# Design review: a helical minibinder against RecF

The binder covered two neighbouring surfaces of RecF, a DNA replication and repair protein from Bacteroidota. One was a helical face with hydrophobic side chains bordered by lysines, and the other centred on a charged loop. The 87-residue binder lay across them with two helices.

Target sequence: MFLKELSLTNYKNFDSIKFNFDTKIVCFVGLNGVGKTNLLDSIYHLSYTKSYFNPIPSQNIKHNEDFFFISGIYDYDEKDENILISMKRGEKKRVKRNNKIYKKFSDHIGFIPLVIISPDDRNLIIEGSETRRKFIDGLISQIDKEYLSKLIDYNKTLKQRNALLKMFFNQTEKLKKTIDIYDNSLSSSASIIFNKRSEFLKDFVPIFKKRYKQLSNEKESVEIEYKSDIKNQSNLYDLLKNNLEKDIRYQYTTNGIHKDDILFTINEFSVKKFGSQGQQKTFLIALKLAQFDYLSRLKTNPILLLDDIFDKLDDNRVEKIIDLVNEDNFNQIFISDTNKKRSEEIIKKVNKSYKIFEI

Starting binder: MSEKERRRERKRRIRNFVQRILDYPQYLLLDYLFDLIEAIMEARRRHGHHHDLEELEYRLYELMVQIQGEYMDFMDDFLEILDTLLD

The two are predicted to dock like this:
Amino acid sequence: MFLKELSLTNYKNFDSIKFNFDTKIVCFVGLNGVGKTNLLDSIYHLSYTKSYFNPIPSQNIKHNEDFFFISGIYDYDEKDENILISMKRGEKKRVKRNNKIYKKFSDHIGFIPLVIISPDDRNLIIEGSETRRKFIDGLISQIDKEYLSKLIDYNKTLKQRNALLKMFFNQTEKLKKTIDIYDNSLSSSASIIFNKRSEFLKDFVPIFKKRYKQLSNEKESVEIEYKSDIKNQSNLYDLLKNNLEKDIRYQYTTNGIHKDDILFTINEFSVKKFGSQGQQKTFLIALKLAQFDYLSRLKTNPILLLDDIFDKLDDNRVEKIIDLVNEDNFNQIFISDTNKKRSEEIIKKVNKSYKIFEI
Amino acid sequence: MSEKERRRERKRRIRNFVQRILDYPQYLLLDYLFDLIEAIMEARRRHGHHHDLEELEYRLYELMVQIQGEYMDFMDDFLEILDTLLD
Repeated sequence: MFLKELSLTNYKNFDSIKFNFDTKIVCFVGLNGVGKTNLLDSIYHLSYTKSYFNPIPSQNIKHNEDFFFISGIYDYDEKDENILISMKRGEKKRVKRNNKIYKKFSDHIGFIPLVIISPDDRNLIIEGSETRRKFIDGLISQIDKEYLSKLIDYNKTLKQRNALLKMFFNQTEKLKKTIDIYDNSLSSSASIIFNKRSEFLKDFVPIFKKRYKQLSNEKESVEIEYKSDIKNQSNLYDLLKNNLEKDIRYQYTTNGIHKDDILFTINEFSVKKFGSQGQQKTFLIALKLAQFDYLSRLKTNPILLLDDIFDKLDDNRVEKIIDLVNEDNFNQIFISDTNKKRSEEIIKKVNKSYKIFEI
Repeated sequence: MSEKERRRERKRRIRNFVQRILDYPQYLLLDYLFDLIEAIMEARRRHGHHHDLEELEYRLYELMVQIQGEYMDFMDDFLEILDTLLD
């Protein structure tokens, strides 16, 4: 799978721009603020059906415009696949594959495997468990359609249960009689989600540890821990039943996989609270490389986006990242940088199939 | 308060007002369905074992979940479209 053509209309800072690609490594160079990150974001958007940097669709429309388009033509198993994303004020966003509209954007997830490495990834380390859960859920959902389906079902039923708690908090006897069907549905989906998260981490954590060791050369012990109320075979249905009075008071469902915690640790200490800036950066890069390795198990290899990483990592670390993924198990790498000479020197050492676009 | 901040606040007020309007039909629908289910439960209690009433009660719970879900999908779509017009 190979991105051959990218076209943007009214997307963020671009009014109209088109690229044709015929190399494995593409580098966009230019001054800060010219939109290099927005180009990488558009490629991410074609893969995940949303912006990495701004998830609110209408805010991705160029100022004073009413619409945007993103078009990508991919060489996919020697056939062209045309992906079009269109957004217009007053309408829902549309995603098309070969001129056919997706009824559900979730049907596009996993079709174009992609990993982005960006300064904004720091949020995985410094933010709360929700960001870490979204990373894990997103990664599993790229590979496992049943997981994605159950996650969507769970989140929909969760919204419905929360609405009942808010609307009928003063009618507790009526609520107690009728909430049971929602609790059964949540429990069924949660059991599958919990088991699949646990199985995923058994596979993913060794891959992550290997990548961390390659990047760090340190003897540090890194770990990803999964904590859930469902731990030790507890049934979510029983937890929901036993905590209904609490949930009524809070007007919110206080137990379930939406409250599960993912902990990142170095030497048994939180990387967020106790990791040096260098340790946090290495942990983050190792997560992203492990994500890349895990996605490489798919029928088509992932695209790699490297957004403004030269200023955040030393040149040796950047070179090692490119070298580690420069095997027959990747499709393309897109890089943004301000310094053409630095970027070209590093890229030449790794792969001769490259092109530099000045923006 | 700047003019830009006043516009942002007005947009928030419009969106919140529309949200409250959309929440009310959901409340009325669910409240009615709750009362109907309760009436079936009372009929079952008064008439003893009736398999048809048990089946009706179960189907009403399933209908409640489905209708609420479809209405919430509509609300989400409507609010998303509204947000594009308010930006």

Every structure and binding outcome here was computed, and nothing was measured.

## The helical face and its rim

Round 1 tried L30M+D31E+D35K+M72F. Binder L30 had rested on target L164 and F168, both aspartates had paired with target K174, and M72 had lain against target K159 and Q160. Predicted affinity diminished versus the starting design, which remained the running best. M30 kept only target F168, E31 hydrogen-bonded to target Q171, K35 found no steady partner, and F72 added target A163. Losing both original salt bridges probably hurt, although binder E38 picked up that lysine.

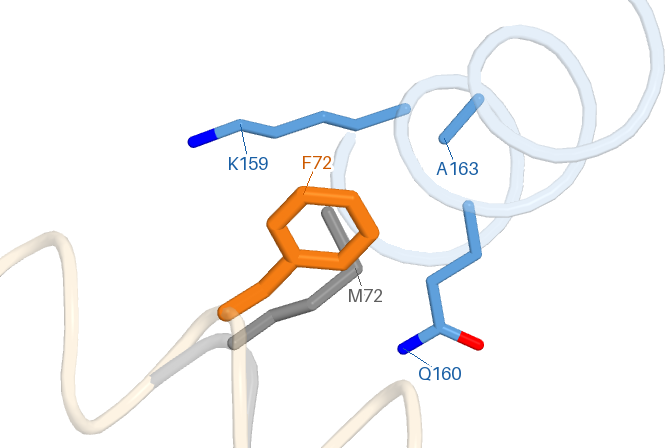
M72F beside target K159, Q160 and A163, with the old side chain gray, the new one orange and target residues blue. In every panel, a dashed line is a polar contact in that particular model; the text goes by what most predictions agree on, which may be fewer bonds.

Round 2 tried Q26E+Y58R+Y61F+L63Q. Binder Q26 had touched target M167, while Y61 had contacted target T178 and I181 and hydrogen-bonded to the K177 backbone. The other two had no steady contact. The set was expected to raise affinity and became the running best. E26 and F61 preserved the packing, so the tyrosine's hydrogen bond appeared dispensable, and R58 and Q63 stayed unengaged. The contacts did not explain the gain.

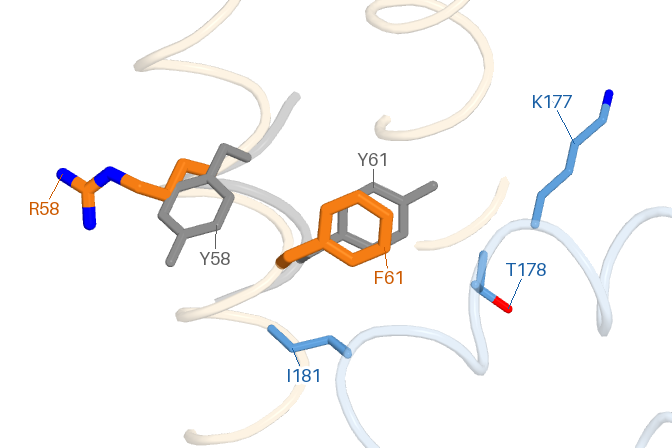
Y61F and Y58R, shown with target K177, T178 and I181.

## The central polar site and the loop

Round 3 tried D31N+F61Y+Q68K+T84S. Binder D31 had paired with target K174, F61 had met target T178 and I181, Q68 had hydrogen-bonded to target Q160 and Y182, and T84 had engaged target S58, M87, R89 and G90. These replacements were predicted to render the binder far less potent, and no reliable binding arrangement emerged. Disruption of the hydrogen bonds at binder Q68 was one plausible cause.

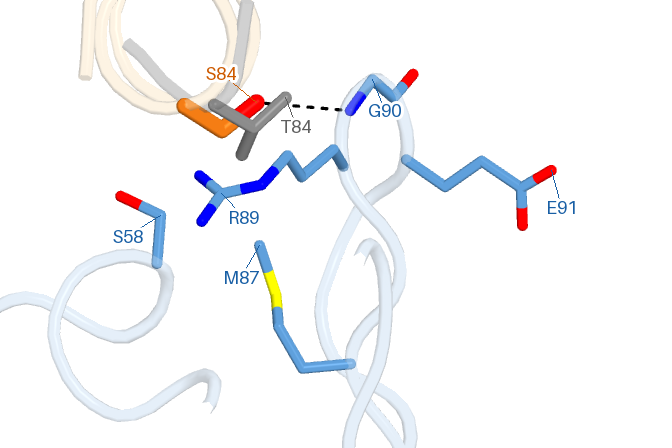
T84S beside target S58, M87, R89 and G90.

Round 4 tried P25I+R59A+T84S. Of the old residues, only T84 had steadily touched the target, at the loop site just described. Modelled affinity improved, making this the running best. S84 kept the hydrogen bonds to target R89 and G90 but gave up S58 and M87. Elsewhere, binder L30, F34 and E62 gained target M167, K177 and I181 respectively, while some other packing lapsed. No single replacement could be credited, but T84S now looked an unlikely cause of the previous loss.

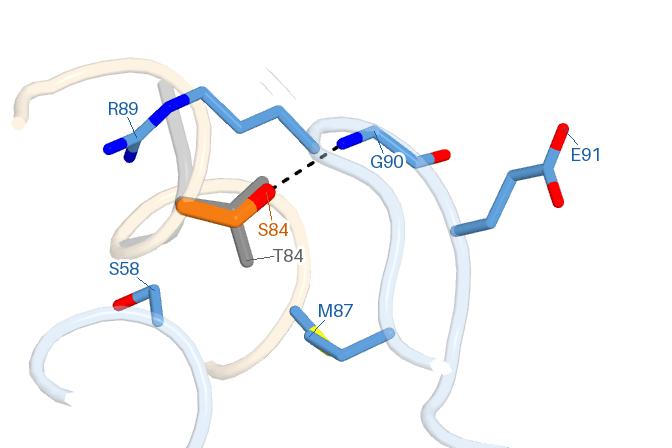
T84S against the target loop at R89, G90 and E91.

## The patch around target F168 and K174

Round 5 tried E26L+D31Y+L85S. The old residues had contacted target M167, K174 and G90 respectively. The combination was expected to lower affinity sharply. L26 still met target M167, Y31 lay against target F168, Q171 and K174, and S85 only grazed target G90. Added aromatic packing apparently could not make up for a lost salt bridge and a thinner loop contact.

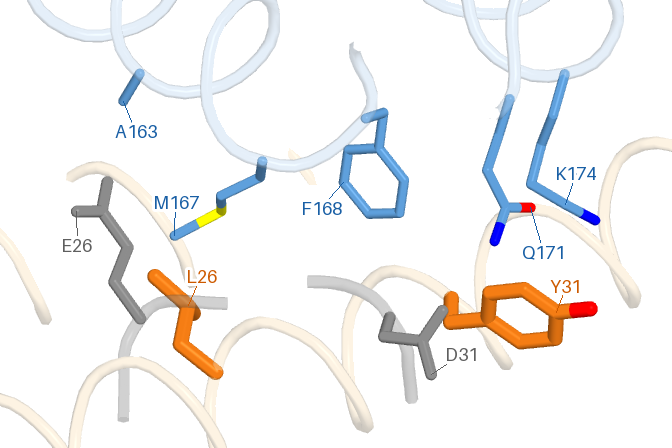
D31Y and E26L near target M167, F168, Q171 and K174.

Round 6 tried E26M+F34Y+E38D. Binder E26 had touched target M167, F34 had leaned on target K174 and K177, and E38 had paired with the latter. The variant was predicted to be about as potent as the running best and was not kept. M26 and D38 preserved the old contacts, while Y34 reached target L164 and F168 and hydrogen-bonded to T178 and the K174 backbone. These extra contacts brought no evident net benefit.

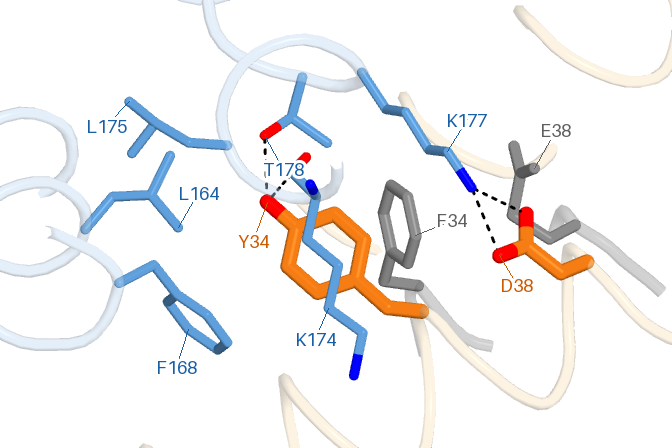
F34Y and E38D among target F168, K174, K177 and T178.

## The loop and the interface edges

Round 7 tried E62K+D77E+I81K. Binder E62 had touched target I181, D77 had formed a salt bridge with target K92, and I81 had covered target G90 and E91. Computed affinity diminished versus the running best. All three positions kept their packing, but the salt bridge disappeared, as did the hydrogen bond from binder E80 to the target K93 backbone. The longer acid may have fitted poorly, and two added lysines probably ill suited this lysine-rich surface.

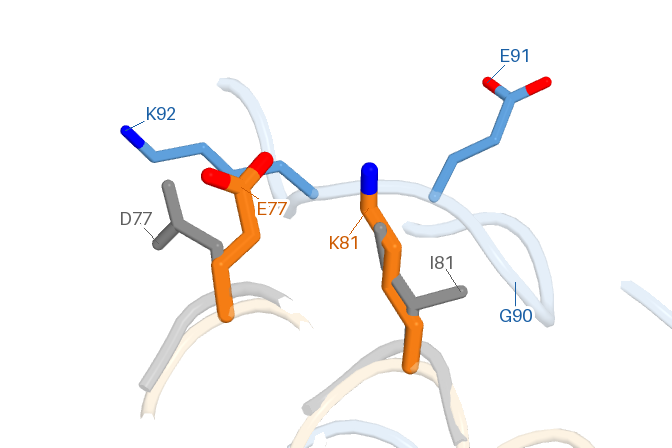
I81K and D77E beside target G90, E91 and K92.

Round 8 tried K11A+E38D+E55A+D87Y. Binder K11 and E55 had lacked steady target partners, E38 had paired with target K177, and D87 had hydrogen-bonded to target S58. The set was expected to leave affinity roughly intact and was not adopted. The alanines stayed unengaged, D38 kept the salt bridge, and Y87 merely brushed target S58, Q59 and R89. The terminal hydrogen bond therefore seemed to matter little.

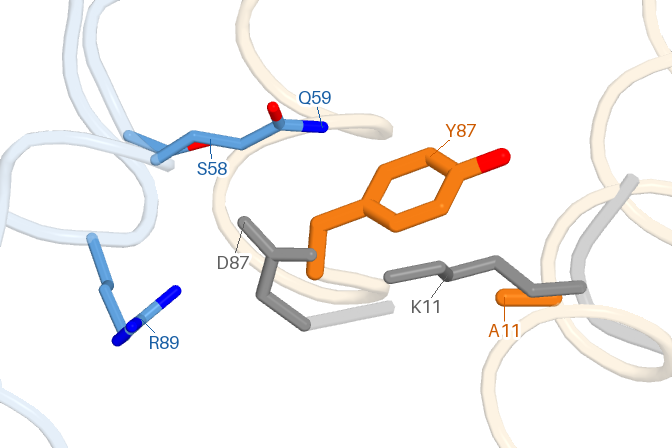
D87Y and K11A, shown with target S58, Q59 and R89.

Round 9 tried Y27H+D83V+L85H+D87A. Binder Y27 had rested on target M167 and F168, and L85 on target G90. D83 had grazed target S58, the hydrogen-bond partner of binder D87. The replacements were predicted to render the binder less potent. H27 kept its neighbours and added a hydrogen bond to the target M167 backbone, H85 still met target G90, and V83 and A87 made little or no contact. Weaker loop engagement may have contributed, since binder E80 and I81 lost target K93 and E91 respectively.

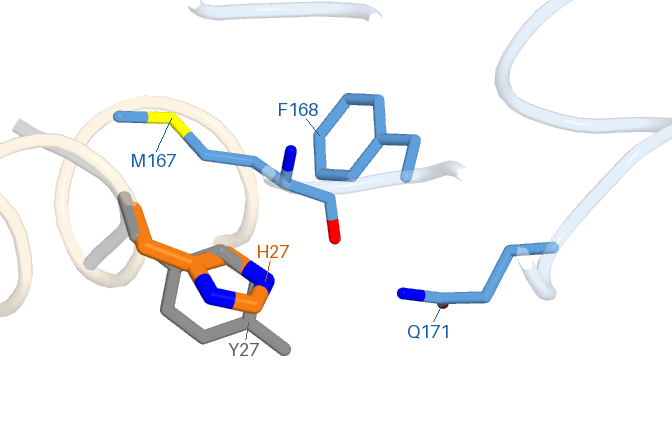
Y27H near target M167, F168 and Q171.

## The target helix bearing Q160 and M167

Round 10 tried E26Y+E62Y+Q68E+D77E. Binder E26, E62 and D77 had contacted target M167, I181 and K92 respectively, and Q68 had bridged target Q160 and Y182. Predicted affinity fell far below the running best, and the binder could not be placed with confidence. Glutamate matches glutamine in shape but lacks its hydrogen-bond donor, which plausibly removed the bond to the target Q160 backbone.

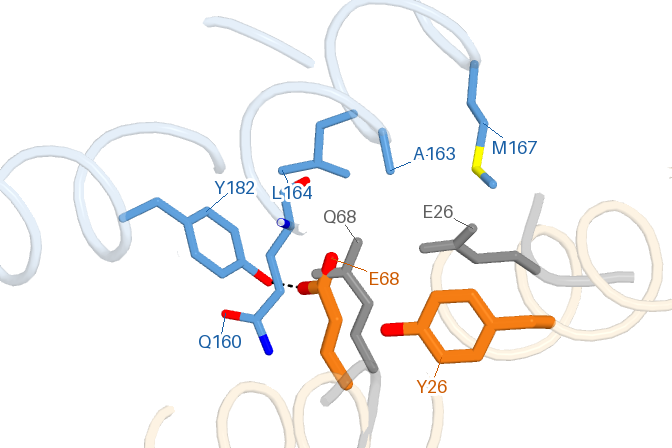
Q68E and E26Y with target Q160, M167 and Y182.

Round 11 tried E26Y+Y27P+L85Q. Binder E26 had touched target M167, Y27 target M167 and F168, and L85 target G90. The combination was expected to lower affinity greatly. Y26 added target A163 and Q85 stayed on target G90, but P27 lost target F168. Proline removed an aromatic ring and, lacking a backbone NH, may also have strained the binder's first helix.

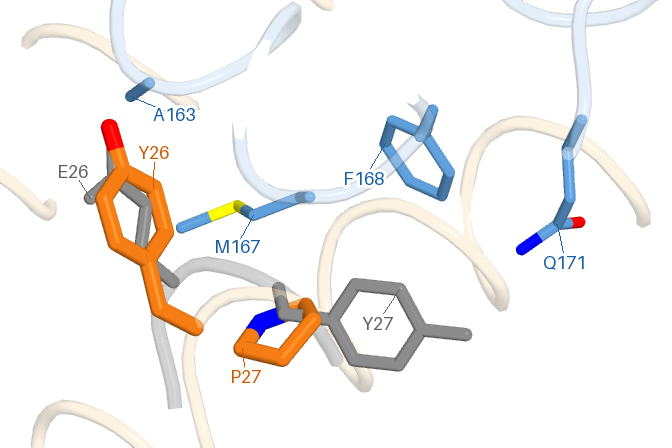
Y27P and E26Y beside target A163, M167 and F168.

Round 12 tried L30E+Q68M+I81E. Binder L30 had sat against target M167 and F168, Q68 had bonded to target Q160 and Y182, and I81 had covered target G90 and E91. The binder was predicted to become much less potent, and no dependable complex was obtained. Likely liabilities were the charges placed at two packing positions and methionine's inability to reproduce the amide's hydrogen bonds.

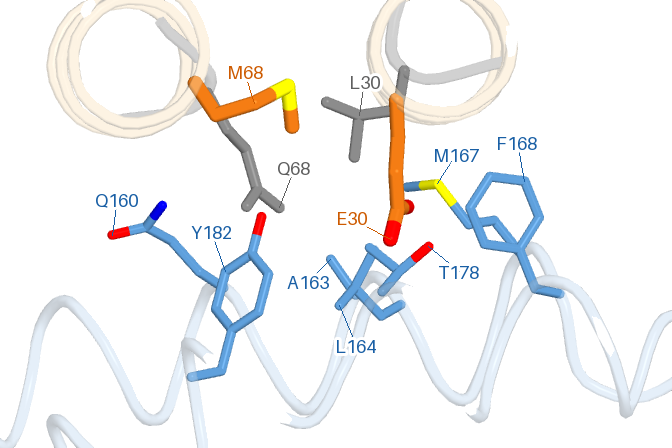
Q68M and L30E, laid onto the earlier design's pose, with target Q160, M167, F168 and Y182.

Round 13 tried F34L+Q68R+M72L. Binder F34 had leaned on target K174 and K177, Q68 had linked target Q160 and Y182, and M72 had met target K159 and Q160. Modelled affinity diminished steeply versus the running best. L34 shifted to target T178, L72 touched target K156 and Q160, and R68 scarcely reached target Y182. Arginine seemed unable to take over the central hydrogen bonds, though the lost ring at binder position 34 could also have mattered.

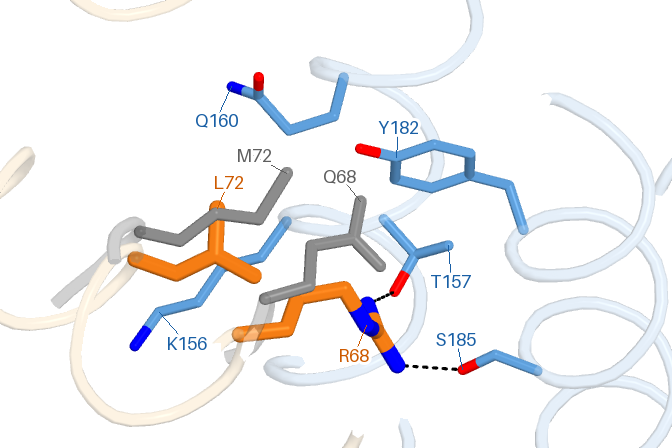
Q68R and M72L near target K156, Q160 and Y182, with the old binder laid onto the new pose.

## The whole interface

The best design came from round 4 and carried P25I+Q26E+Y58R+R59A+Y61F+L63Q+T84S. Its interface was confidently modelled, and its predicted affinity exceeded that of the start.

Final binder: MSEKERRRERKRRIRNFVQRILDYIEYLLLDYLFDLIEAIMEARRRHGHHHDLEELERALFEQMVQIQGEYMDFMDDFLEILDSLLD

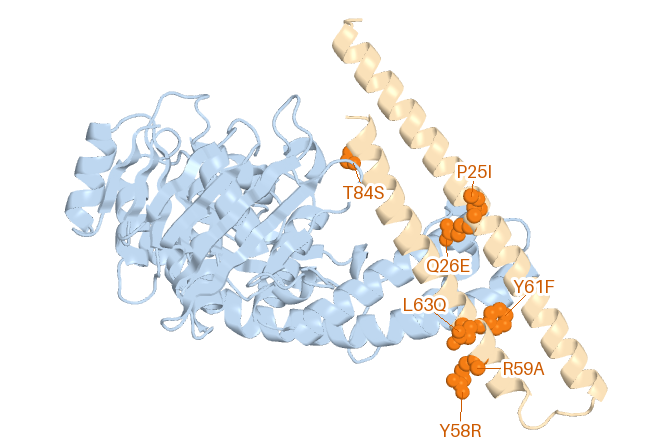
The final complex, with the target pale blue, the binder pale orange and side chains that differ from the start as orange spheres.

The predictions favored glutamine at binder position 68, where its amide could bond to target Q160 and Y182. Lysine, glutamate, methionine and arginine there each accompanied a large loss, though none was tested alone. Around it, they favored aromatic or aliphatic side chains: binder Y27 and L30 on target M167 and F168, phenylalanine or tyrosine at binder 34, binder F61 and V65 on target I181, and binder M72 along target K159 and Q160.

At the rim, they favored acids facing lysines, with binder D31, E38, D73, D76 and D77 meeting target K174, K177, K156, K159 and K92 respectively. Either acid appeared acceptable at binder 38. The target loop was best served by a small hydroxyl side chain at binder 84, flanked by hydrophobic I81 and L85. Although the grouped replacements left individual effects uncertain, the predictions argued against replacing binder Q68 or D31, lengthening D77, placing proline at 27, or putting polar or charged residues at 30, 81 and 85.